# Mutations in a minibinder against *Caenorhabditis elegans* R09H10.3

The target is the probable 5-hydroxyisourate hydrolase R09H10.3.

Target sequence: AVPTASISAHVLDISGGSPAGGVQILAYIQQNDDWTKIGSEFTQDNGRVDWVSPDFTLIPGTYRLVYITEPYYKAKNVESFYPYVEVVFNIRDATQHYHVPLTLSPWGYSTYRGS

Starting binder sequence: GELKLLYYNDDLYMFVFKDEDLDITIYFVLEMYESENTGDDVYELLITVFKGKDQIAVVVIEN

Here is the predicted structure of the unmutated complex.
């Protein structure tokens, strides 16, 4: 299949042992040394967002995703070290799909470029 | 310590191993999916290691 040019995300609550549903992800692109908001989506029950900015056409640039993680942990009565998590990355080939997963615990996180 | 299953579905498994004497917790995430860019099947194993509350290692293994 032809890839859809997009940015997807997946949030996994590793210490809680499940995908993290209902996590808001804000998406921005850098323009003129400032951040322009291009999307706001919530993870589905399976922890996924297929396209963080469905009304935006992907272009080359510097992107920032802000995972609003604190409310997720507050709803579970869990204290988290992070009010939110930001991941900043470059896209040079805007014809491809980019996956930006976040593995999350109250005390640490990790991310990498997925497939 | 023992390996315990935390979550599973058709394409995602999550496990934990704890060693209480060393205060080490290891989380395993196995994900199986089709690559959006290539259409190929992908198997990813993510291993995250904690010492107490400190995340001290992350390893990603992909076919």
């Amino acid at each position: 299949a032809v890839p859809t040019a997009s940015i997807s995300a997946h949030v996994l609550d590793i210490s809680g042992g499940s995908p993290a549903g209902g996590v808001q992800i804000l998406a921005y692109i850098q323009q003129n040394d400032d951040w322009t908001k291009i999307g706001s989506e919530f993870t589905q029950d399976n922890g996924r967002v297929d396209w963080v900015s469905p009304d935006f056409t992907l272009i080359p640039g510097t992107y920032r995703l802000v995972y609003i993680t604190e409310p997720y942990y507050k709803a579970k009565n869990v204290e988290s070290f992070y009010p939110y998590v930001e991941v900043v990355f470059n896209i040079r080939d805007a014809t491809q799909h980019y996956h930006v997963p976040l593995t999350l615990s109250p005390w640490g996180y990790s991310t990498y470029r997925g497939s | 310590g023992e390996l315990k299953l935390l979550y599973y579905n058709d394409d995602l498994y999550m496990f934990v191993f704890k060693d209480e004497d060393l205060d080490i917790t290891i989380y395993f995430v196995l994900e199986m999916y089709e690559s959006e860019n290539t259409g190929d099947d992908v198997y990813e194993l993510l291993i995250t290691v904690f010492k107490g509350k400190d995340q001290i290692a992350v390893v990603v293994i992909e076919n």

All structures and binding effects are computed rather than measured, and may be mistaken.

## The first strand and the face toward target Trp107–Tyr109

In round 1, once p.Tyr7His, p.Lys53Phe and p.Gln55Ile are introduced, the binder is predicted to bind about as before. Binder His7 lies against target Ser18 and Pro19 as tyrosine does, and Phe53 replaces lysine against target Trp107. Binder Ile55 trades a hydrogen bond to the target Tyr109 backbone for packing on target Gly108 and Tyr109. The starting design remains the parent.

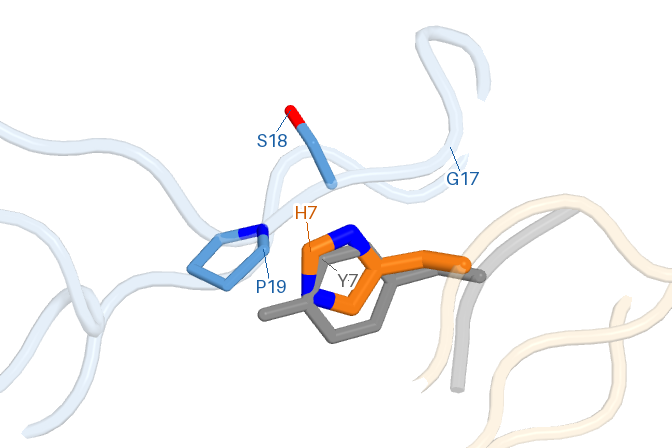
The p.Tyr7His site, with the old side chain in gray, the new one in orange, and target Gly17, Ser18 and Pro19 in blue. Here and below, any dashes link polar atoms that lie close in one sampled model; the text goes by what most predictions agree on, which may be fewer bonds.

Round 2 builds p.Glu36Tyr, p.Lys53Tyr and p.Gln55His into the parent, and predicted binding is neither clearly stronger nor weaker. Binder loop residue 36 keeps target His97 and now also reaches target Ala1–Thr4. Binder Tyr53 meets target Trp107, and His55 preserves the backbone hydrogen bond. Contacts lost elsewhere may offset the additions, and the parent is unchanged.

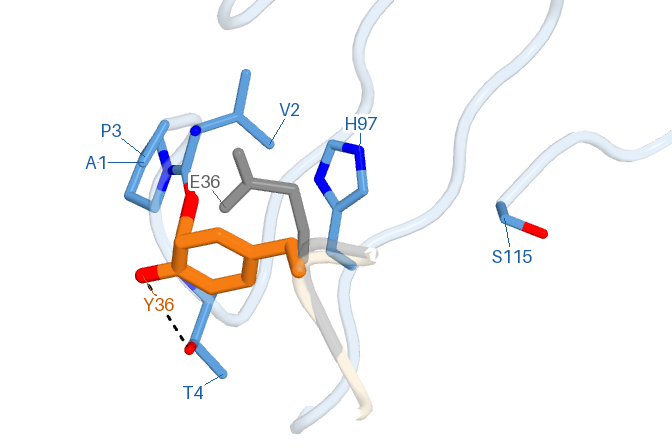
The p.Glu36Tyr site with target Ala1–Thr4, His97 and Ser115.

Round 3 considers p.Tyr7Asn, p.Phe50Asn and p.Lys53Ile, which together worsen predicted binding. The variant cannot be placed reliably on the target, so contacts offer no explanation. Replacing aromatic rings on the binder's first and fourth strands with small polar groups may remove useful packing. The parent is retained.

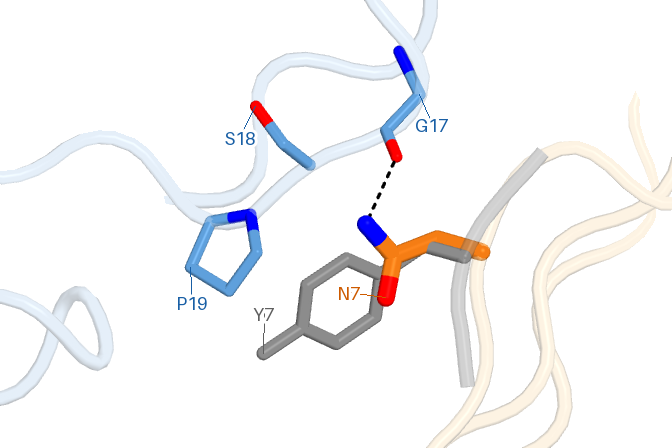
The p.Tyr7Asn site with target Gly17, Ser18 and Pro19.

Round 4 evaluates p.Ser35Asn, p.Gln55Met and p.Ala57Leu, and the result is a tighter predicted binder than the parent. On the binder's fifth strand, Met55 gives up glutamine's hydrogen bond and lays a flexible, nonpolar chain on target Gly108 and Tyr109. Binder residue 35 still only grazes target Ser115, and residue 57 has no persistent target contact in either form. This round does not separate the three mutations, and all enter the parent.

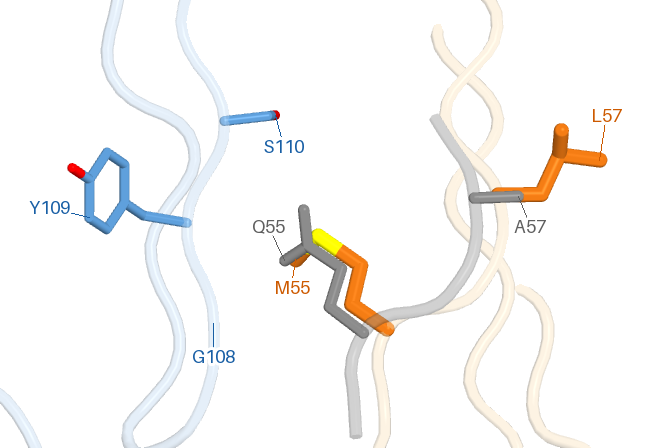
The p.Gln55Met and p.Ala57Leu sites with target Gly108, Tyr109 and Ser110.

## The sheet and loop facing target His10–Pro19 and Trp107

In round 5, predicted binding after p.Tyr7Phe, p.Leu12Val and p.Glu31Ile is worse than the parent's. Binder Phe7 preserves the ring's contacts, but the shorter Val12 no longer reaches target Pro19. On the binder's third strand, Ile31 touches target Leu12 but cannot reproduce glutamate's hydrogen bond to target His10 or salt bridge with target Arg48. Either loss could contribute, and none of the mutations is kept.

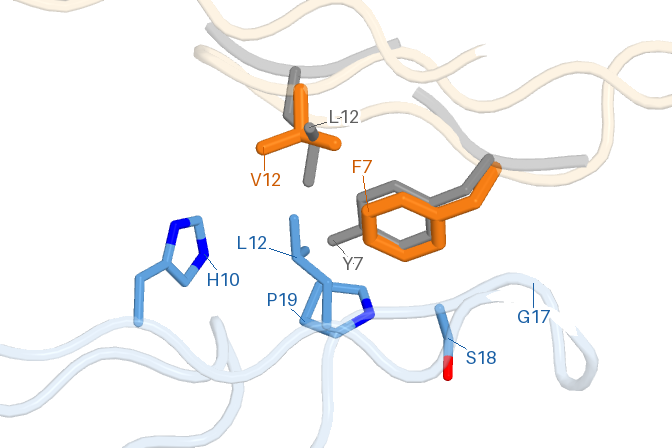
The p.Tyr7Phe and p.Leu12Val sites with target His10, Leu12 and Gly17–Pro19.

In round 6, the mutant carrying p.Lys4Glu and p.Lys53Asn is classed by prediction as roughly affinity-neutral. Binder residue 4 has no lasting target contact, and Asn53 rests on target Trp107 as lysine does, suggesting that this contact needs no positive charge. The parent stands.

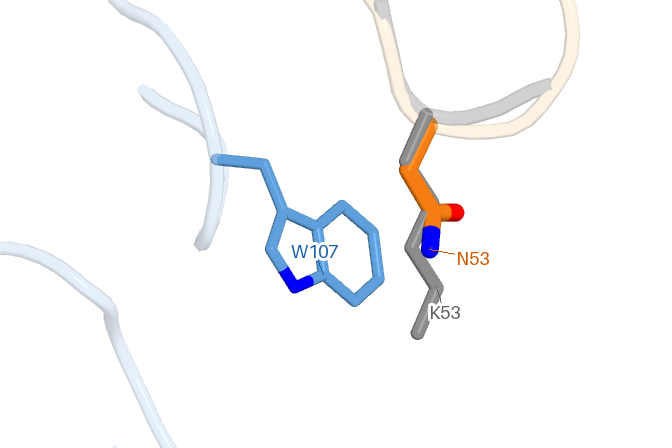
The p.Lys53Asn site with target Trp107.

In round 7, once p.Leu12Val and p.Met55Phe are introduced, the binder is expected to bind more loosely. Binder Val12 again loses target Pro19, while Phe55 fails to settle on target Gly108 and Tyr109. Packing on target Ser110 and Tyr112 also recedes, perhaps because the rigid ring unsettles the fifth strand, although the two mutations are not separated. Both are discarded.

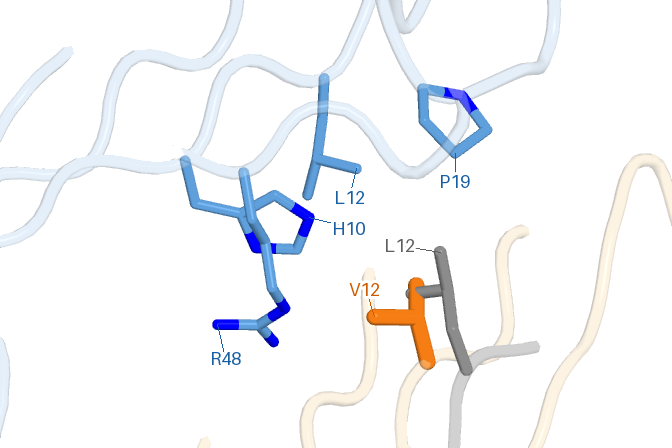
The p.Leu12Val site with target His10, Leu12, Pro19 and Arg48.

Round 8 builds p.Phe50Trp from the parent, giving the weaker predicted binder. Binder Phe50 only brushes target Ser105, whereas tryptophan presses against target Ser105, Trp107 and Gly108. However, binder Thr48 loses target Ile14, and binder Met55 loses target Gly108. The larger ring may gain its contacts at its neighbors' expense, and phenylalanine stays.

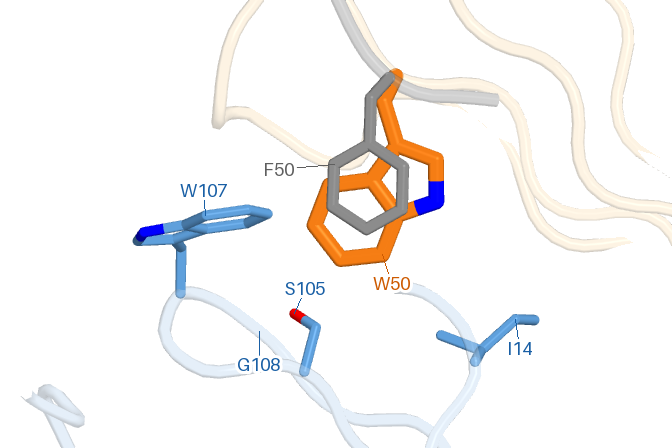
The p.Phe50Trp site with target Ile14, Ser105, Trp107 and Gly108.

Round 9 considers p.Phe50Met and p.Lys53Ile, which leave predicted binding about the same. Binder Met50 skims target Ser105 as phenylalanine does, and Ile53 keeps target Trp107. Some packing along target Gly17–Pro19 disappears without evident cost. Binder Ile53 is therefore unlikely to explain round 3 alone. The parent is unchanged.

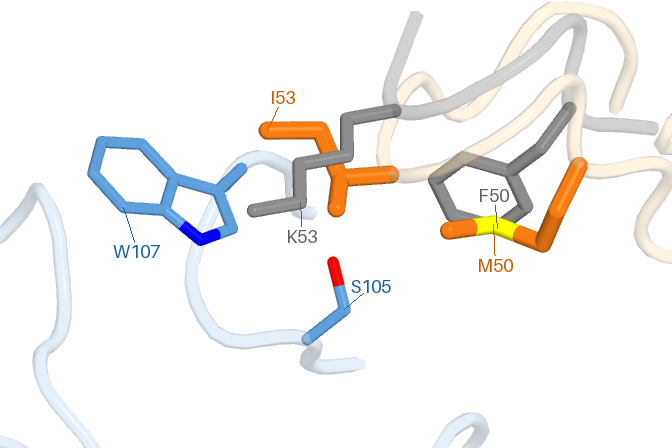
The p.Lys53Ile and p.Phe50Met sites with target Ser105 and Trp107.

Round 10 evaluates p.Tyr7Ile and p.Val29Met, and the result is a far looser predicted binder than the parent. No dependable model of the complex emerges, leaving the cause uncertain. Isoleucine removes the ring beside target Ser18 and Pro19, while methionine may crowd target Leu12 and Ile14, which binder Val29 only just reaches. Neither is carried forward.

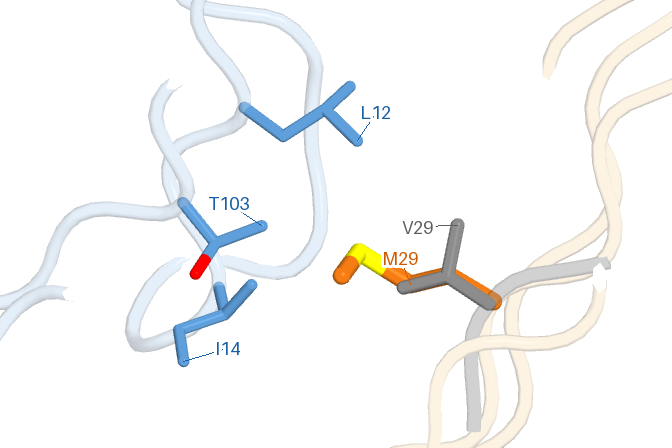
The p.Val29Met site with target Leu12, Ile14 and Thr103.

## The strands facing target Tyr112–Ser115

In round 11, predicted binding after p.Asn9Ser and p.Glu62Arg is better than the parent's. Binder residue 9 makes no sustained target contact before or after. On the fifth strand, Glu62 has only marginal contact with target Ser115, whereas Arg62 hydrogen-bonds to the target Arg113 backbone. Arginine's length and hydrogen-bond donors plausibly suit this terminal stretch. Both mutations join the parent.

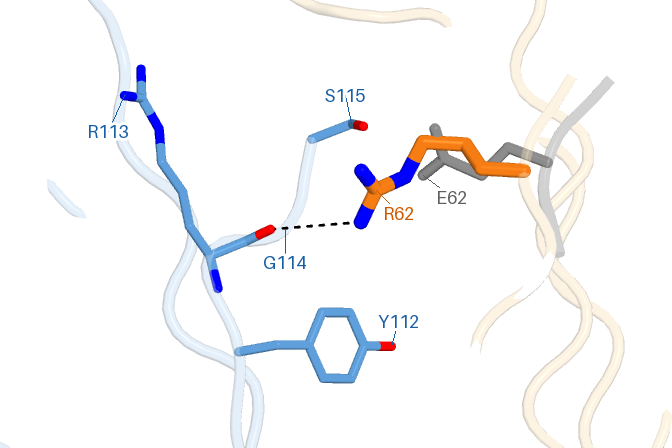
The p.Glu62Arg site with target Tyr112, Arg113, Gly114 and Ser115.

In round 12, the p.Leu46Val mutant is classed by prediction as affinity-enhancing. This residue on the binder's fourth strand switches its packing from target Thr103 to Tyr112, which binder Glu44 and Val60 also engage. Valine's compact, beta-branched shape is well suited to strands and may fit better beside that ring. The gain belongs to this single mutation, which is kept.

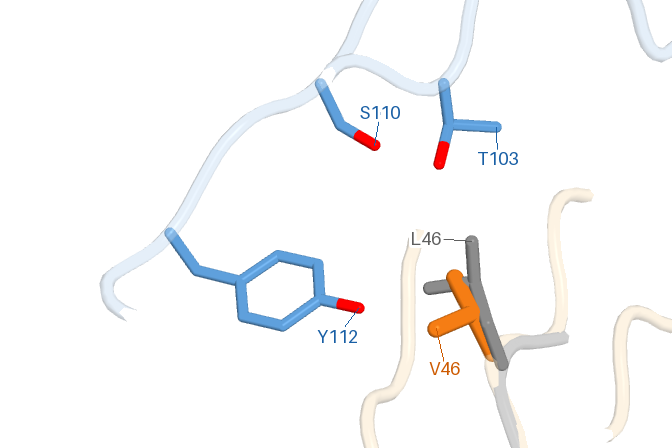
The p.Leu46Val site with target Thr103, Ser110 and Tyr112.

## The loop facing target His97, and the third and fifth strands

In round 13, once p.Phe15Leu, p.Glu36Ala and p.Arg62Glu are introduced, the binder is predicted to bind more loosely. Binder residue 15 has no stable target contact, and Ala36 keeps target His97. Binder Glu62 exchanges the bond to the target Arg113 backbone for one to target Ser115. This fits a preference for arginine, although the other mutations may contribute. The parent is retained.

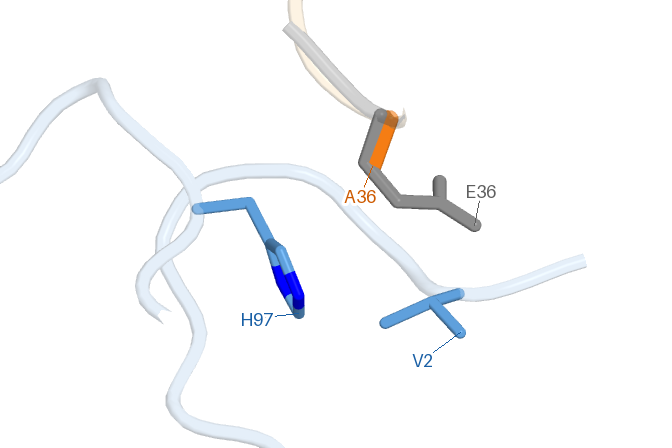
The p.Glu36Ala site with target Val2 and His97.

Round 14 builds p.Met55Gln from the parent, giving the weaker predicted binder. Glutamine recovers its hydrogen bond to the target Tyr109 backbone but loses methionine's packing on that residue. This reversal isolates binder position 55 and suggests that methionine's fit outweighs a polar bond that must compete with water. Methionine stays.

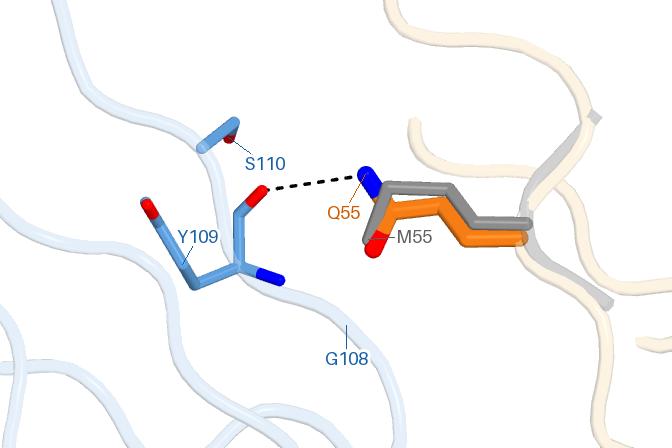
The p.Met55Gln site with target Gly108, Tyr109 and Ser110.

Round 15 considers p.Lys18Glu and p.Glu36Ala, which together improve predicted binding. Binder residue 18, on the second strand, has no consistent target contact, and Ala36 touches target His97 as glutamate does. Binder Val42 loses its contact with target Ser115. These contacts do not explain the gain, and neither mutation can be credited alone. Both enter the parent.

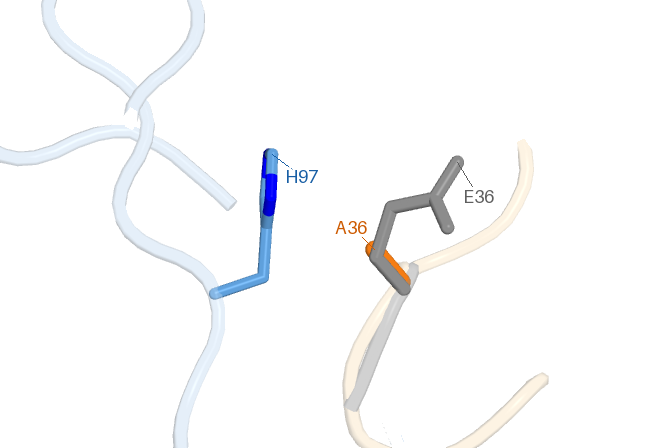
The p.Glu36Ala site with target His97.

Round 16 evaluates p.Glu31His, and the result is a looser predicted binder than the parent. Histidine loses the hydrogen bond to target His10 and the salt bridge with target Arg48, leaving only glancing contacts. Binder Arg62 also loses its backbone bond. Together with round 5, this suggests that the site favors a carboxylate, and glutamate is retained.

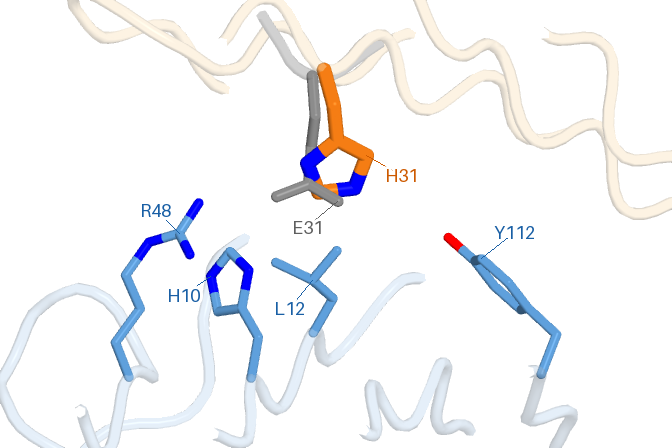
The p.Glu31His site with target His10, Leu12, Arg48 and Tyr112.

## The whole interface

The best design carries p.Asn9Ser, p.Lys18Glu, p.Ser35Asn, p.Glu36Ala, p.Leu46Val, p.Gln55Met, p.Ala57Leu and p.Glu62Arg. It is predicted to bind far better than the starting design, and its interface is modeled with confidence.

Final binder sequence: GELKLLYYSDDLYMFVFEDEDLDITIYFVLEMYENANTGDDVYELVITVFKGKDMILVVVIRN

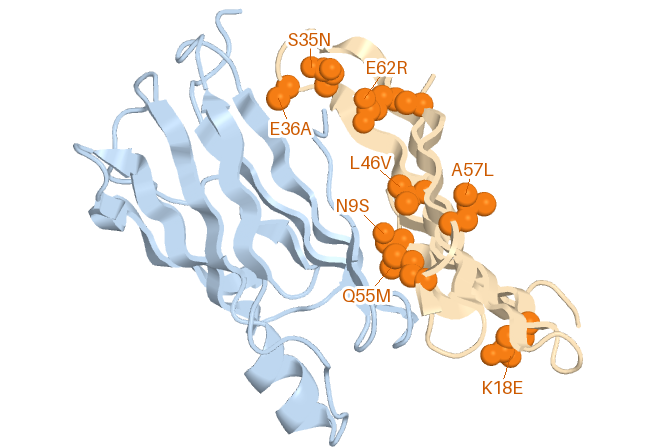
The final complex, with the target in pale blue, the binder in pale orange and side chains that differ from the start as orange spheres.

The predictions favor a binder sheet that combines broad packing with a few specific polar contacts. Binder Leu6, Tyr7, Leu12, Met14, Tyr27 and Thr48 cover the target between Leu12 and Pro19, while binder Asn37 and Glu44 hydrogen-bond to target His97 and Tyr112, respectively. Most of these positions are untested by mutation.

The clearest predicted preferences are binder Glu31 opposite target His10 and Arg48, compact Val46 beside target Tyr112, and flexible Met55 over target Gly108 and Tyr109. Hydrophobicity alone seems insufficient at position 55, since variants containing isoleucine or phenylalanine bring no gain. Combined mutations give weaker support for arginine at binder position 62, leucine at 12 and a ring at 7. Position 53 tolerates varied side chains, and alanine suffices at 36.

The predictions disfavor removing the carboxylate at binder position 31 or enlarging 50 to tryptophan and, less certainly, placing asparagine at 50 or methionine at 29. They favor side chains that fit while preserving the main contacts around them.